# Designing a nanobody against a Rhodococcus thioesterase domain

This site asks a binder to handle two kinds of chemistry at once. A helical stretch offers greasy side chains to bury, with an acid and a base right beside them, while a neighbouring strand and loop expose backbone groups that need hydrogen-bond partners once water is displaced. The site belongs to an acyl-CoA thioesterase domain-containing protein from an unclassified Rhodococcus, and the binder is a 121-residue nanobody. All structures and binding effects here are computed rather than measured.

Target sequence: MDDDTVVDAPIRRFWFRAEPLGHSAPQNLHRAIVAFASDRSLLPVIAKTRGDLGSAGEQKVASVDHALWFHQDVQIGEWLLYVQDSPHSAARGLGTARGLIYSCTGDLIATVTQQGFRQ

Starting nanobody: QVQLVESGGGLVQAGGSLRLSCAASGFTFSILVEYWYRQAPGKEREWVAAIFSRGGSTRYADSVKGRFTISRDNAKNTVYLQMNSLKPEDTAVYYCNVLAYANKYFLKHYWGQGTQVTVSA

Here is the predicted structure of the unmutated complex.
């Protein structure tokens, strides 16, 4: 059965938000918070895609870089859906994670890429 | 128990300087960003400055750019707000705030009690 190899790239997805920042918070503060928050959770998808997580689920992966493009304005006080996968991963060395961040109405807010180094 | 303790407020003449401190303790969750907010009498609380825990990137409200500087001493778990060229309009209660993960899905504000800054003409 080969259908699994076509559709089985692991996908991690979850909703996230912050408490509202208040009316005075500018868009660049919202974007900065999203950028930093998106960095935190992305590396585990590299290990999950490889299927080689350690027994307690621990992984020693360090971020090498993190890139993010905003396609439109964001409100960190609203629920955002982060959809992650890893299009390239090796048992050791560099792996790539990517993410898509959607608003609660389904609009694509941002595209994220990150490389991690596994030792 | 999460605690944020502000200090350094007081009375100062216009054109003067003050340095506010915020000591953080009791956080078992990762802190994403630390803020200063202020609230003048009869006004809504407004954001003043932010510093991100990783990398130390900073952001400022337009009304304070060039006059205020936010910084962090990681060894002391303390955030500072250096306020220079103070104006009467800067008179407010200044609040330390931390945005930290309550769980992996939700970032929550944690507030200090505030410190009064009064700038006399």
């Amino acid at each position: 059965m080969d259908d699994d190899t076509v559709v089985d790239a692991p996908i991690r997805r979850f909703w996230f938000r912050a408490e509202p920042l208040g009316h005075s918070a500018p868009q660049n503060l919202h974007r900065a918070i999203v950028a930093f928050a998106s960095d935190r959770s992305l590396l585990p998808v590299i290990a999950k895609t490889r299927g080689d997580l350690g027994s307690a689920g621990e992984q020693k992966v360090a971020s090498v870089d993190h890139a993010l493009w905003f396609h439109q304005d964001v409100q960190i006080g609203e629920w955002l859906l982060y959809v992650q996968d890893s299009p390239h991963s090796a048992a050791r060395g560099l792996g790539t994670a990517r993410g898509l961040i959607y608003s609660c109405t389904g609009d694509l807010i941002a595209t994220v890429t990150q490389q991690g180094f596994r030792q | 128990q999460v605690q944020l303790v502000e200090s350094g407020g007081g009375l100062v003449q216009a054109g003067g300087s003050l340095r506010l401190s915020c000591a953080a303790s009791g956080f078992t969750f990762s802190i994403l960003v630390e803020y200063w907010y202020r609230q003048a009498p009869g006004k809504e609380r407004e954001w003043v400055a932010a510093i991100f825990s990783r990398g130390g990137s900073t952001r400022y409200a337009d009304s304070v750019k060039g006059r205020f500087t936010i910084s962090r001493d990681n060894a002391k778990n303390t955030v500072y707000l250096q306020m220079n060229s103070l104006k009467p309009e800067d008179t407010a209660v200044y609040y330390c705030n931390v945005l930290a993960y309550a769980n992996k899905y939700f970032l929550k504000h944690y507030w200090g009690q505030g410190t009064q800054v009064t700038v006399s003409a």

Residues are numbered sequentially along each chain, not by an antibody scheme. In the starting model, the nanobody's CDR1 and CDR2 loops face the helical stretch, while CDR3 runs along the strand and also reaches the helix. Each variant is made from, and compared with, the baseline: the best design so far.

1. The F52W variant is predicted to bind far more weakly than the baseline. Phe52, in CDR2, rests on a hydrophobic patch formed by the target's Ala32, Ile33 and Phe36. With tryptophan there, the nanobody cannot be placed reliably, so the new contacts are unknown. The double ring may be too bulky for the space.

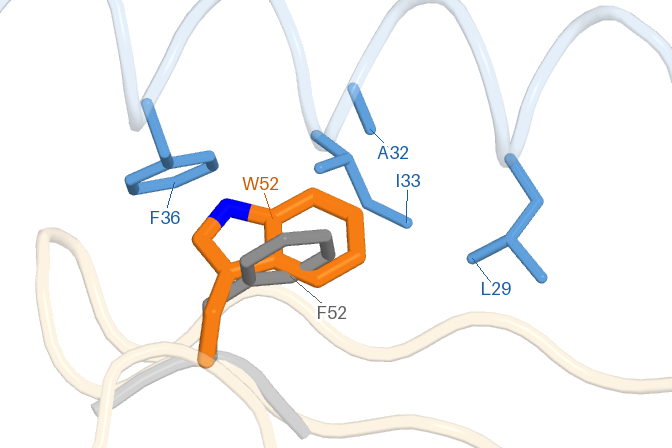
F52W overlaid on the baseline pose, with the old side chain in gray, the new one in orange and target Leu29, Ala32, Ile33 and Phe36 in blue. These views use one predicted model apiece and draw its polar contacts as dashes; the text follows the consensus of the predictions, so the two can differ.

2. Under Y101F, modelled binding is much worse. Tyr101, in CDR3, lies against the target's Arg40, and removing just its hydroxyl leaves no dependable pose. A ring with a polar group may suit this charged neighbour better, although the starting contacts show no hydrogen bond that would explain the loss.

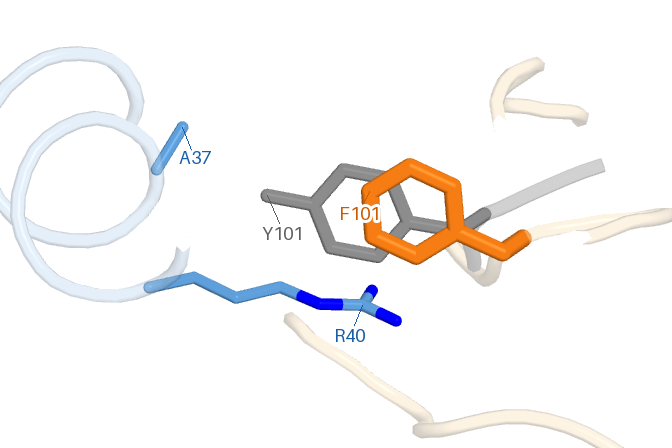
Y101F overlaid on the baseline pose, beside target Ala37 and Arg40.

3. In the F52I variant, the predicted interaction is greatly weakened. Isoleucine keeps this CDR2 position hydrophobic, yet the packing on target Ala32, Ile33 and Phe36 gives way to an uncertain placement. A branched chain probably cannot cover the patch as a flat ring does.

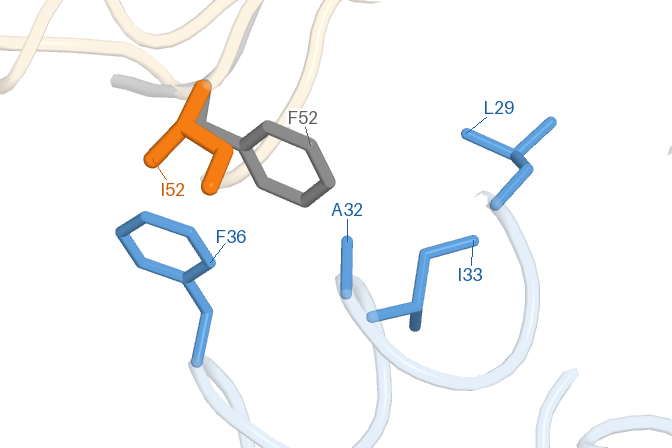
F52I on the baseline pose, with target Leu29, Ala32, Ile33 and Phe36.

4. L107V is predicted to leave the nanobody a far weaker binder. Leu107, in CDR3, pairs its backbone with those of target Arg17 and Glu19 and nestles against Ala18. The variant has no convincing pose. Valine offers the same backbone groups, so its shorter reach or earlier branching is the likelier problem.

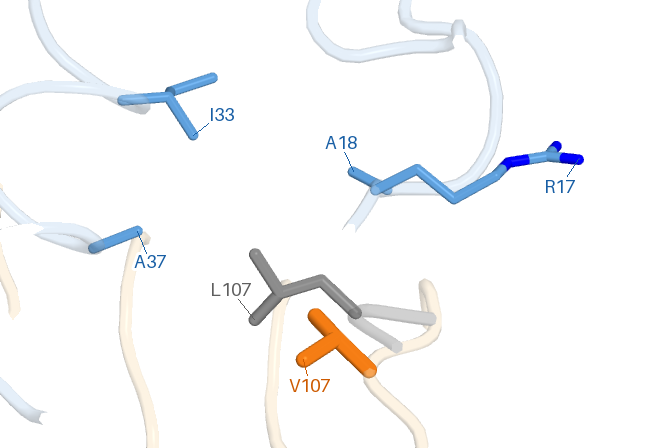
L107V on the baseline pose, with target Arg17, Ala18, Ile33 and Ala37.

5. With F52V, computed binding comes out far weaker than for the baseline. Valine has even less surface than isoleucine to lay on target Ala32, Ile33 and Phe36, and again no clear binding arrangement emerges. Greasiness alone seems insufficient at this CDR2 position.

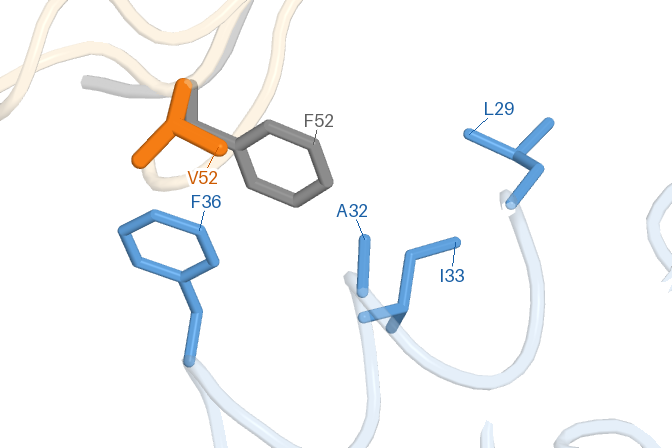
F52V on the baseline pose, facing target Leu29, Ala32, Ile33 and Phe36.

6. The R54Q variant's predicted binding is much weaker than the baseline's. Arg54, in CDR2, forms a salt bridge with the target's Asp39. Glutamine can make hydrogen bonds but carries no charge, which may be why the model no longer settles on a pose.

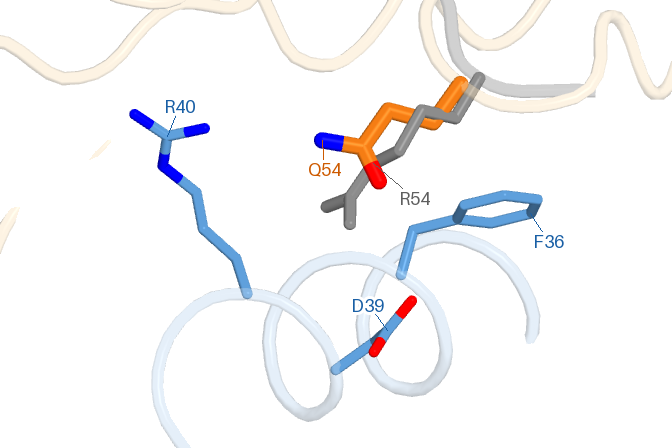
R54Q beside target Phe36, Asp39 and Arg40.

7. Under Y35W, S57D and F106Y together, predicted binding is far worse. In the baseline, Tyr35 of CDR1 touches target Leu29, Ser57 of CDR2 touches target Phe36, and Phe106 of CDR3 lies across target Arg17 and Glu19. The variant's placement is unreliable. Extra bulk at 35 or an acid against the target's phenyl ring could be responsible, but the effects cannot be separated.

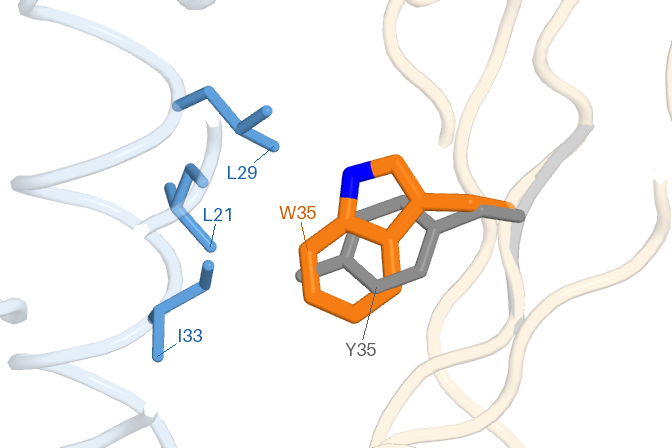
Y35W on the baseline pose, near target Leu21, Leu29 and Ile33.

8. In the R59G variant, the modelled interaction is sharply weakened. Arg59, in CDR2, only grazes target Asn28, Leu29 and Ala32, so its contacts do not explain why the pose becomes uncertain. One possibility is that flexible glycine loosens the backbone supporting the loop.

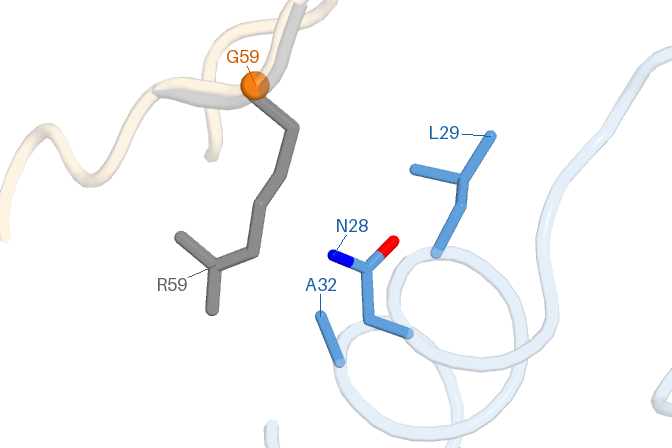
R59G on the baseline pose, near target Asn28, Leu29 and Ala32.

9. L32Y with S57R is expected to leave the nanobody a much weaker binder. Leu32 of CDR1 sits against target Phe36 and Ala37, and Ser57 of CDR2 meets the same Phe36. Both replacements are larger, and no trustworthy pose results. Crowding around that ring is plausible, from either mutation or both.

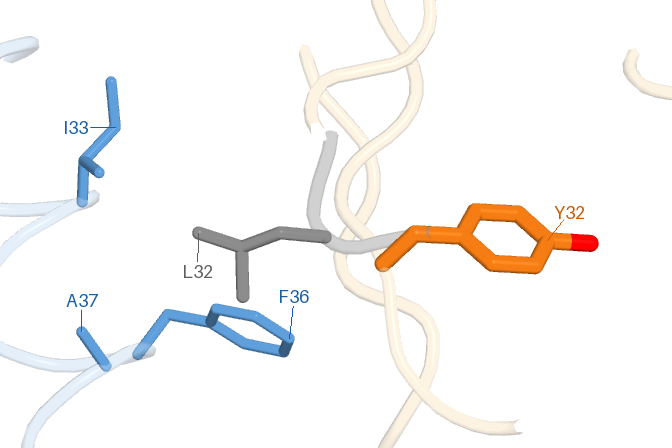
L32Y beside target Ile33, Phe36 and Ala37.

10. With F52L and L99V, predicted binding falls far below the baseline. Phe52 of CDR2 and Leu99 of CDR3 both press on target Ile33, and Leu99 also reaches target Ala18. The variant cannot be positioned with confidence. Shrinking both side chains may hollow out this shared hydrophobic cluster.

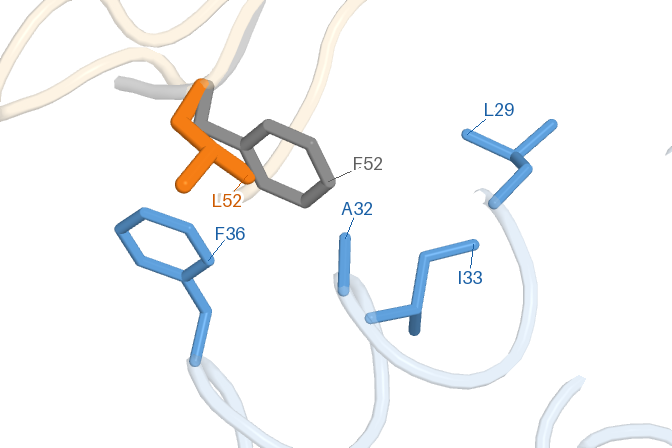
F52L on the baseline pose, with target Leu29, Ala32, Ile33 and Phe36.

11. The R54M variant is computed to bind far more weakly than the baseline. Methionine is long and flexible like arginine but cannot form the CDR2 salt bridge to target Asp39, and the pose is again unresolved. Together with R54Q, this suggests that the positive charge matters.

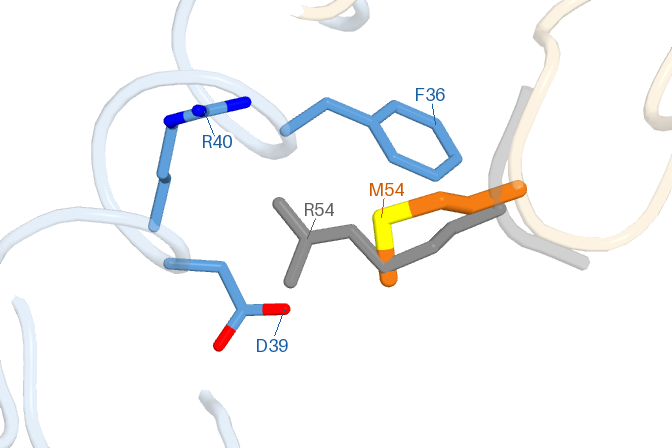
R54M beside target Phe36, Asp39 and Arg40.

12. Under Y101I, predicted binding is much worse. CDR3 loses the ring that lies on target Arg40, and no reliable arrangement takes its place. Isoleucine has neither a flat face nor a polar group, both of which may help beside an arginine.

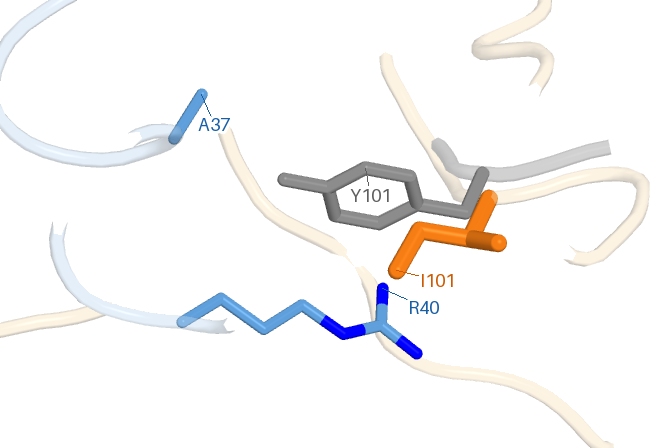
Y101I on the baseline pose, beside target Ala37 and Arg40.

13. In the variant combining F52Y, R54Q and H109K, the computed interaction is greatly weakened. The CDR2 mutations alter the ring on the target's hydrophobic patch and remove the charge facing its Asp39. The third replaces CDR3's His109, which hydrogen-bonds to target Glu19 and Pro20. The new contacts cannot be read with confidence, and since R54Q is so costly alone, little can be concluded about its companions.

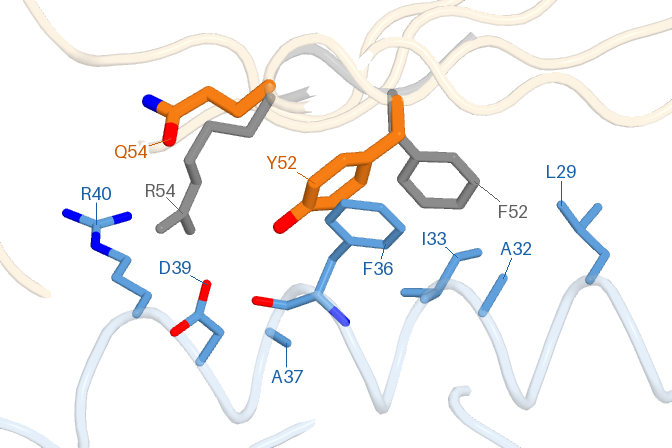
F52Y and R54Q on the baseline pose, with target residues including Ile33, Phe36 and Asp39.

14. With Y101E, modelled binding comes out far weaker than for the baseline. Glutamate in CDR3 could in principle pair with target Arg40, but no well-defined pose appears. An opposite charge apparently does not make up for tyrosine's packing.

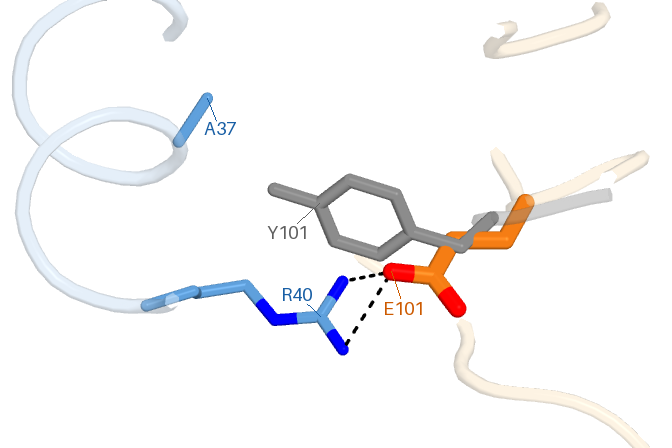
Y101E beside target Ala37 and Arg40.

15. Y101W with F106Y is predicted to make the nanobody a stronger binder. In CDR3, Trp101 keeps the contact with target Arg40 and extends to Ala37, while Tyr106 covers target Arg17 and Glu19 as phenylalanine does. Tryptophan, like tyrosine, combines an aromatic face with a polar group, a pairing that Phe, Ile and Glu lack. That and its added reach may explain the gain, though neither mutation is tested alone. Both enter the baseline.

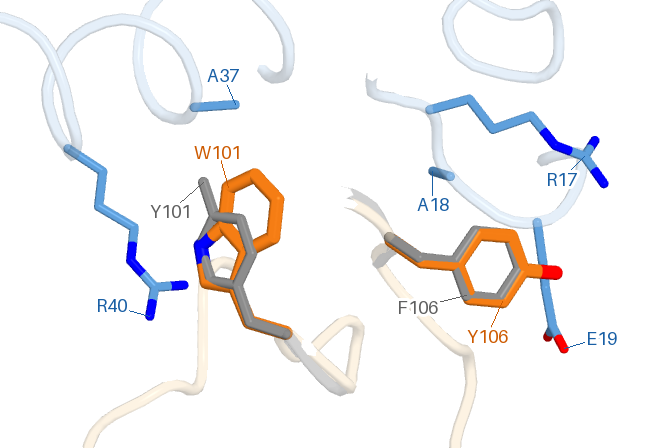
Y101W and F106Y with target Arg17, Ala18, Glu19, Ala37 and Arg40.

16. The H109Q variant's predicted binding is stronger than that of the new baseline. Gln109, in CDR3, reproduces histidine's hydrogen bonds to target Glu19 and Pro20 and its packing on Glu19, while the neighbouring binder residue Lys108 eases away from Glu19. The contacts do not explain the gain, though a flexible amide may fit the same partners more comfortably. H109Q is carried forward.

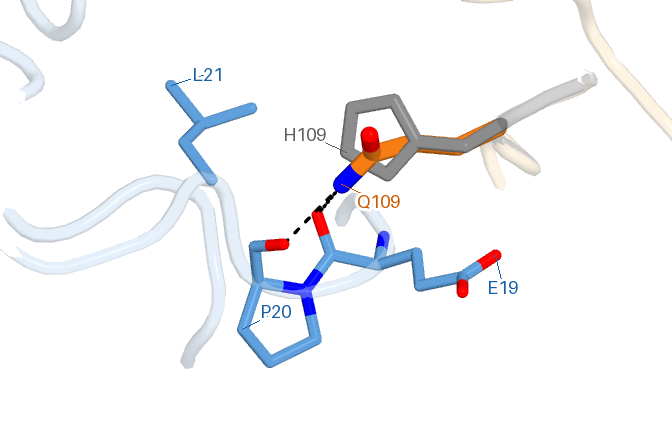
H109Q beside target Glu19, Pro20 and Leu21.

17. Under L99I and K108R, both in CDR3, computed binding is far worse. Leu99 fits against target Ala18 and Ile33, whereas Ile99 only brushes target Leu21 and Ile33. Position 108 skims target Glu19 with either side chain, and a new backbone hydrogen bond from framework Arg45 to target Ser24 does not compensate. Lost packing at 99 is the likelier cause, though it is not isolated. The baseline stands.

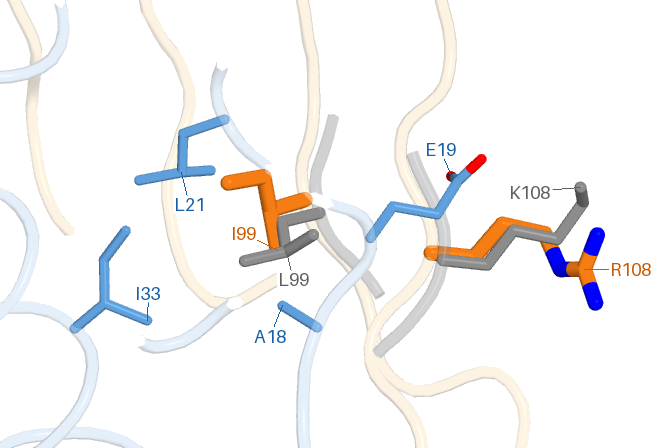
L99I and K108R with target Ala18, Glu19, Leu21 and Ile33.

18. In the variant combining Y35V, R54K and Y105N, the predicted interaction is strengthened. In CDR1, Tyr35 by now only grazes target Leu21, and valine makes no lasting contact. In CDR2, Lys54 gives up arginine's contact with target Phe36 but lies against Asp39 and keeps the salt bridge. In CDR3, Asn105 trades packing on target Phe14 for a hydrogen bond to the backbone of Trp15, while retaining the backbone pairing with Arg17. Framework Arg45 gains a hydrogen bond to target Ser24, as framework Tyr37 and Trp47 lose theirs to target Leu21 and Ser24. The extra bond along the strand may help, but the credit belongs to the set, and all three join the baseline.

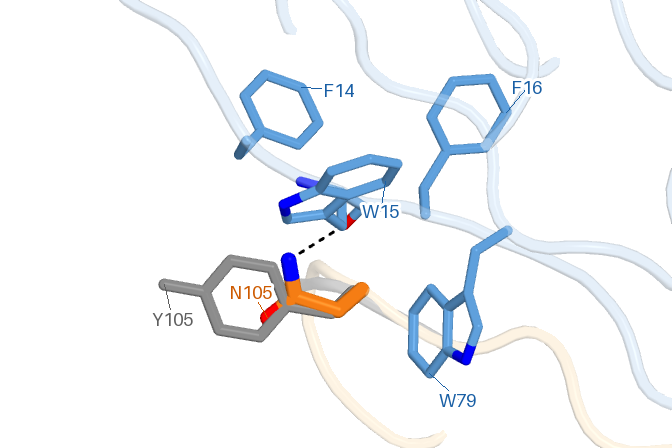
Y105N beside target Phe14, Trp15, Phe16 and Trp79.

19. L99V with N105S is predicted to leave the nanobody a weaker binder. In CDR3, Ser105 preserves asparagine's hydrogen bonds to target Trp15 and Arg17, but Val99 loses hold of target Ala18 and Ile33. A new contact between the binder's Val33 and the target's Ile33 does not make up the difference. The shorter side chain at 99 is the probable cause, and neither mutation is kept.

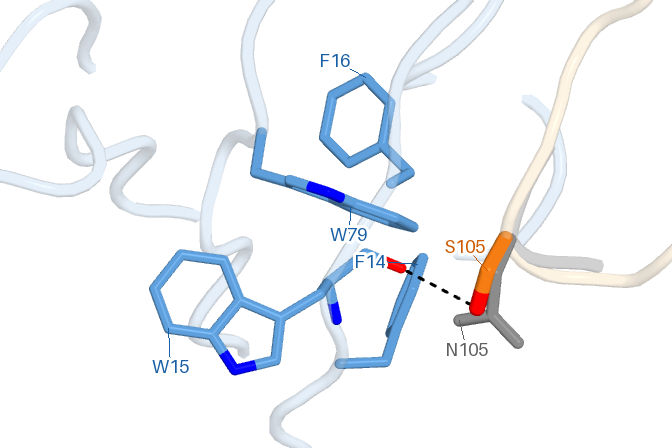
N105S beside target Phe14, Trp15, Phe16 and Trp79.

The best design overall is variant 18, carrying Y35V, R54K, Y101W, Y105N, F106Y and H109Q. It is predicted to bind far better than the starting nanobody, with a confidently modelled interface.

Final sequence: QVQLVESGGGLVQAGGSLRLSCAASGFTFSILVEVWYRQAPGKEREWVAAIFSKGGSTRYADSVKGRFTISRDNAKNTVYLQMNSLKPEDTAVYYCNVLAWANKNYLKQYWGQGTQVTVSA

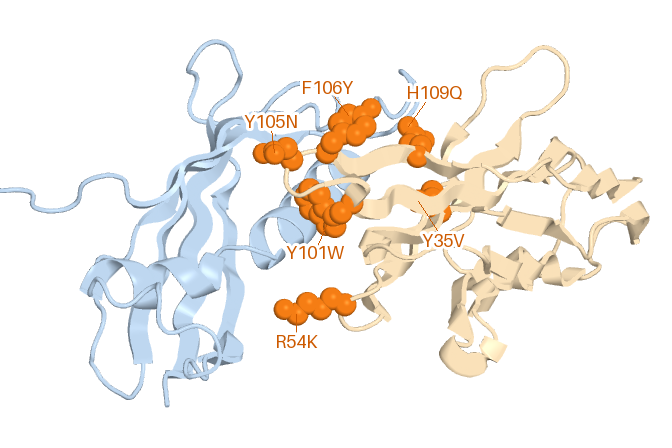
The final complex, with the target in pale blue, the nanobody in pale orange and side chains that differ from the start as orange spheres.

On the target's helical patch, the predictions favor closely fitted hydrophobic side chains: the binder's Phe52 over target Ala32, Ile33 and Phe36, and its Leu99 between target Ala18 and Ile33. Binder Leu32 and Ser57 complete the packing around target Phe36. At the charged end, they favor lysine or arginine at binder position 54, facing target Asp39, and an aromatic with a polar group at 101, tryptophan in the best design, against target Arg40.

Along the strand and loop, the favored CDR3 pairs its backbone with the target through positions 105 and 107. It has a small hydrogen-bonding side chain at 105, an aromatic at 106, leucine at 107 and glutamine at 109. The framework adds support, with Glu44 on target His23, Arg45 on target Ser24, and Trp47 on target Pro26 and Leu29.

The predictions argue against reshaping the binder's Phe52, neutralizing 54, putting glycine at 59, removing the ring or polar group at 101, or swapping the leucines at 99 and 107 for beta-branched residues. Enlarging 32 and 57 together also fares poorly. The evidence at 99 comes only from paired mutations, and the frequent loss of a clear pose may partly reflect a fragile starting design. The changes predicted to help all preserve the central packing, the salt bridge and the backbone pairing.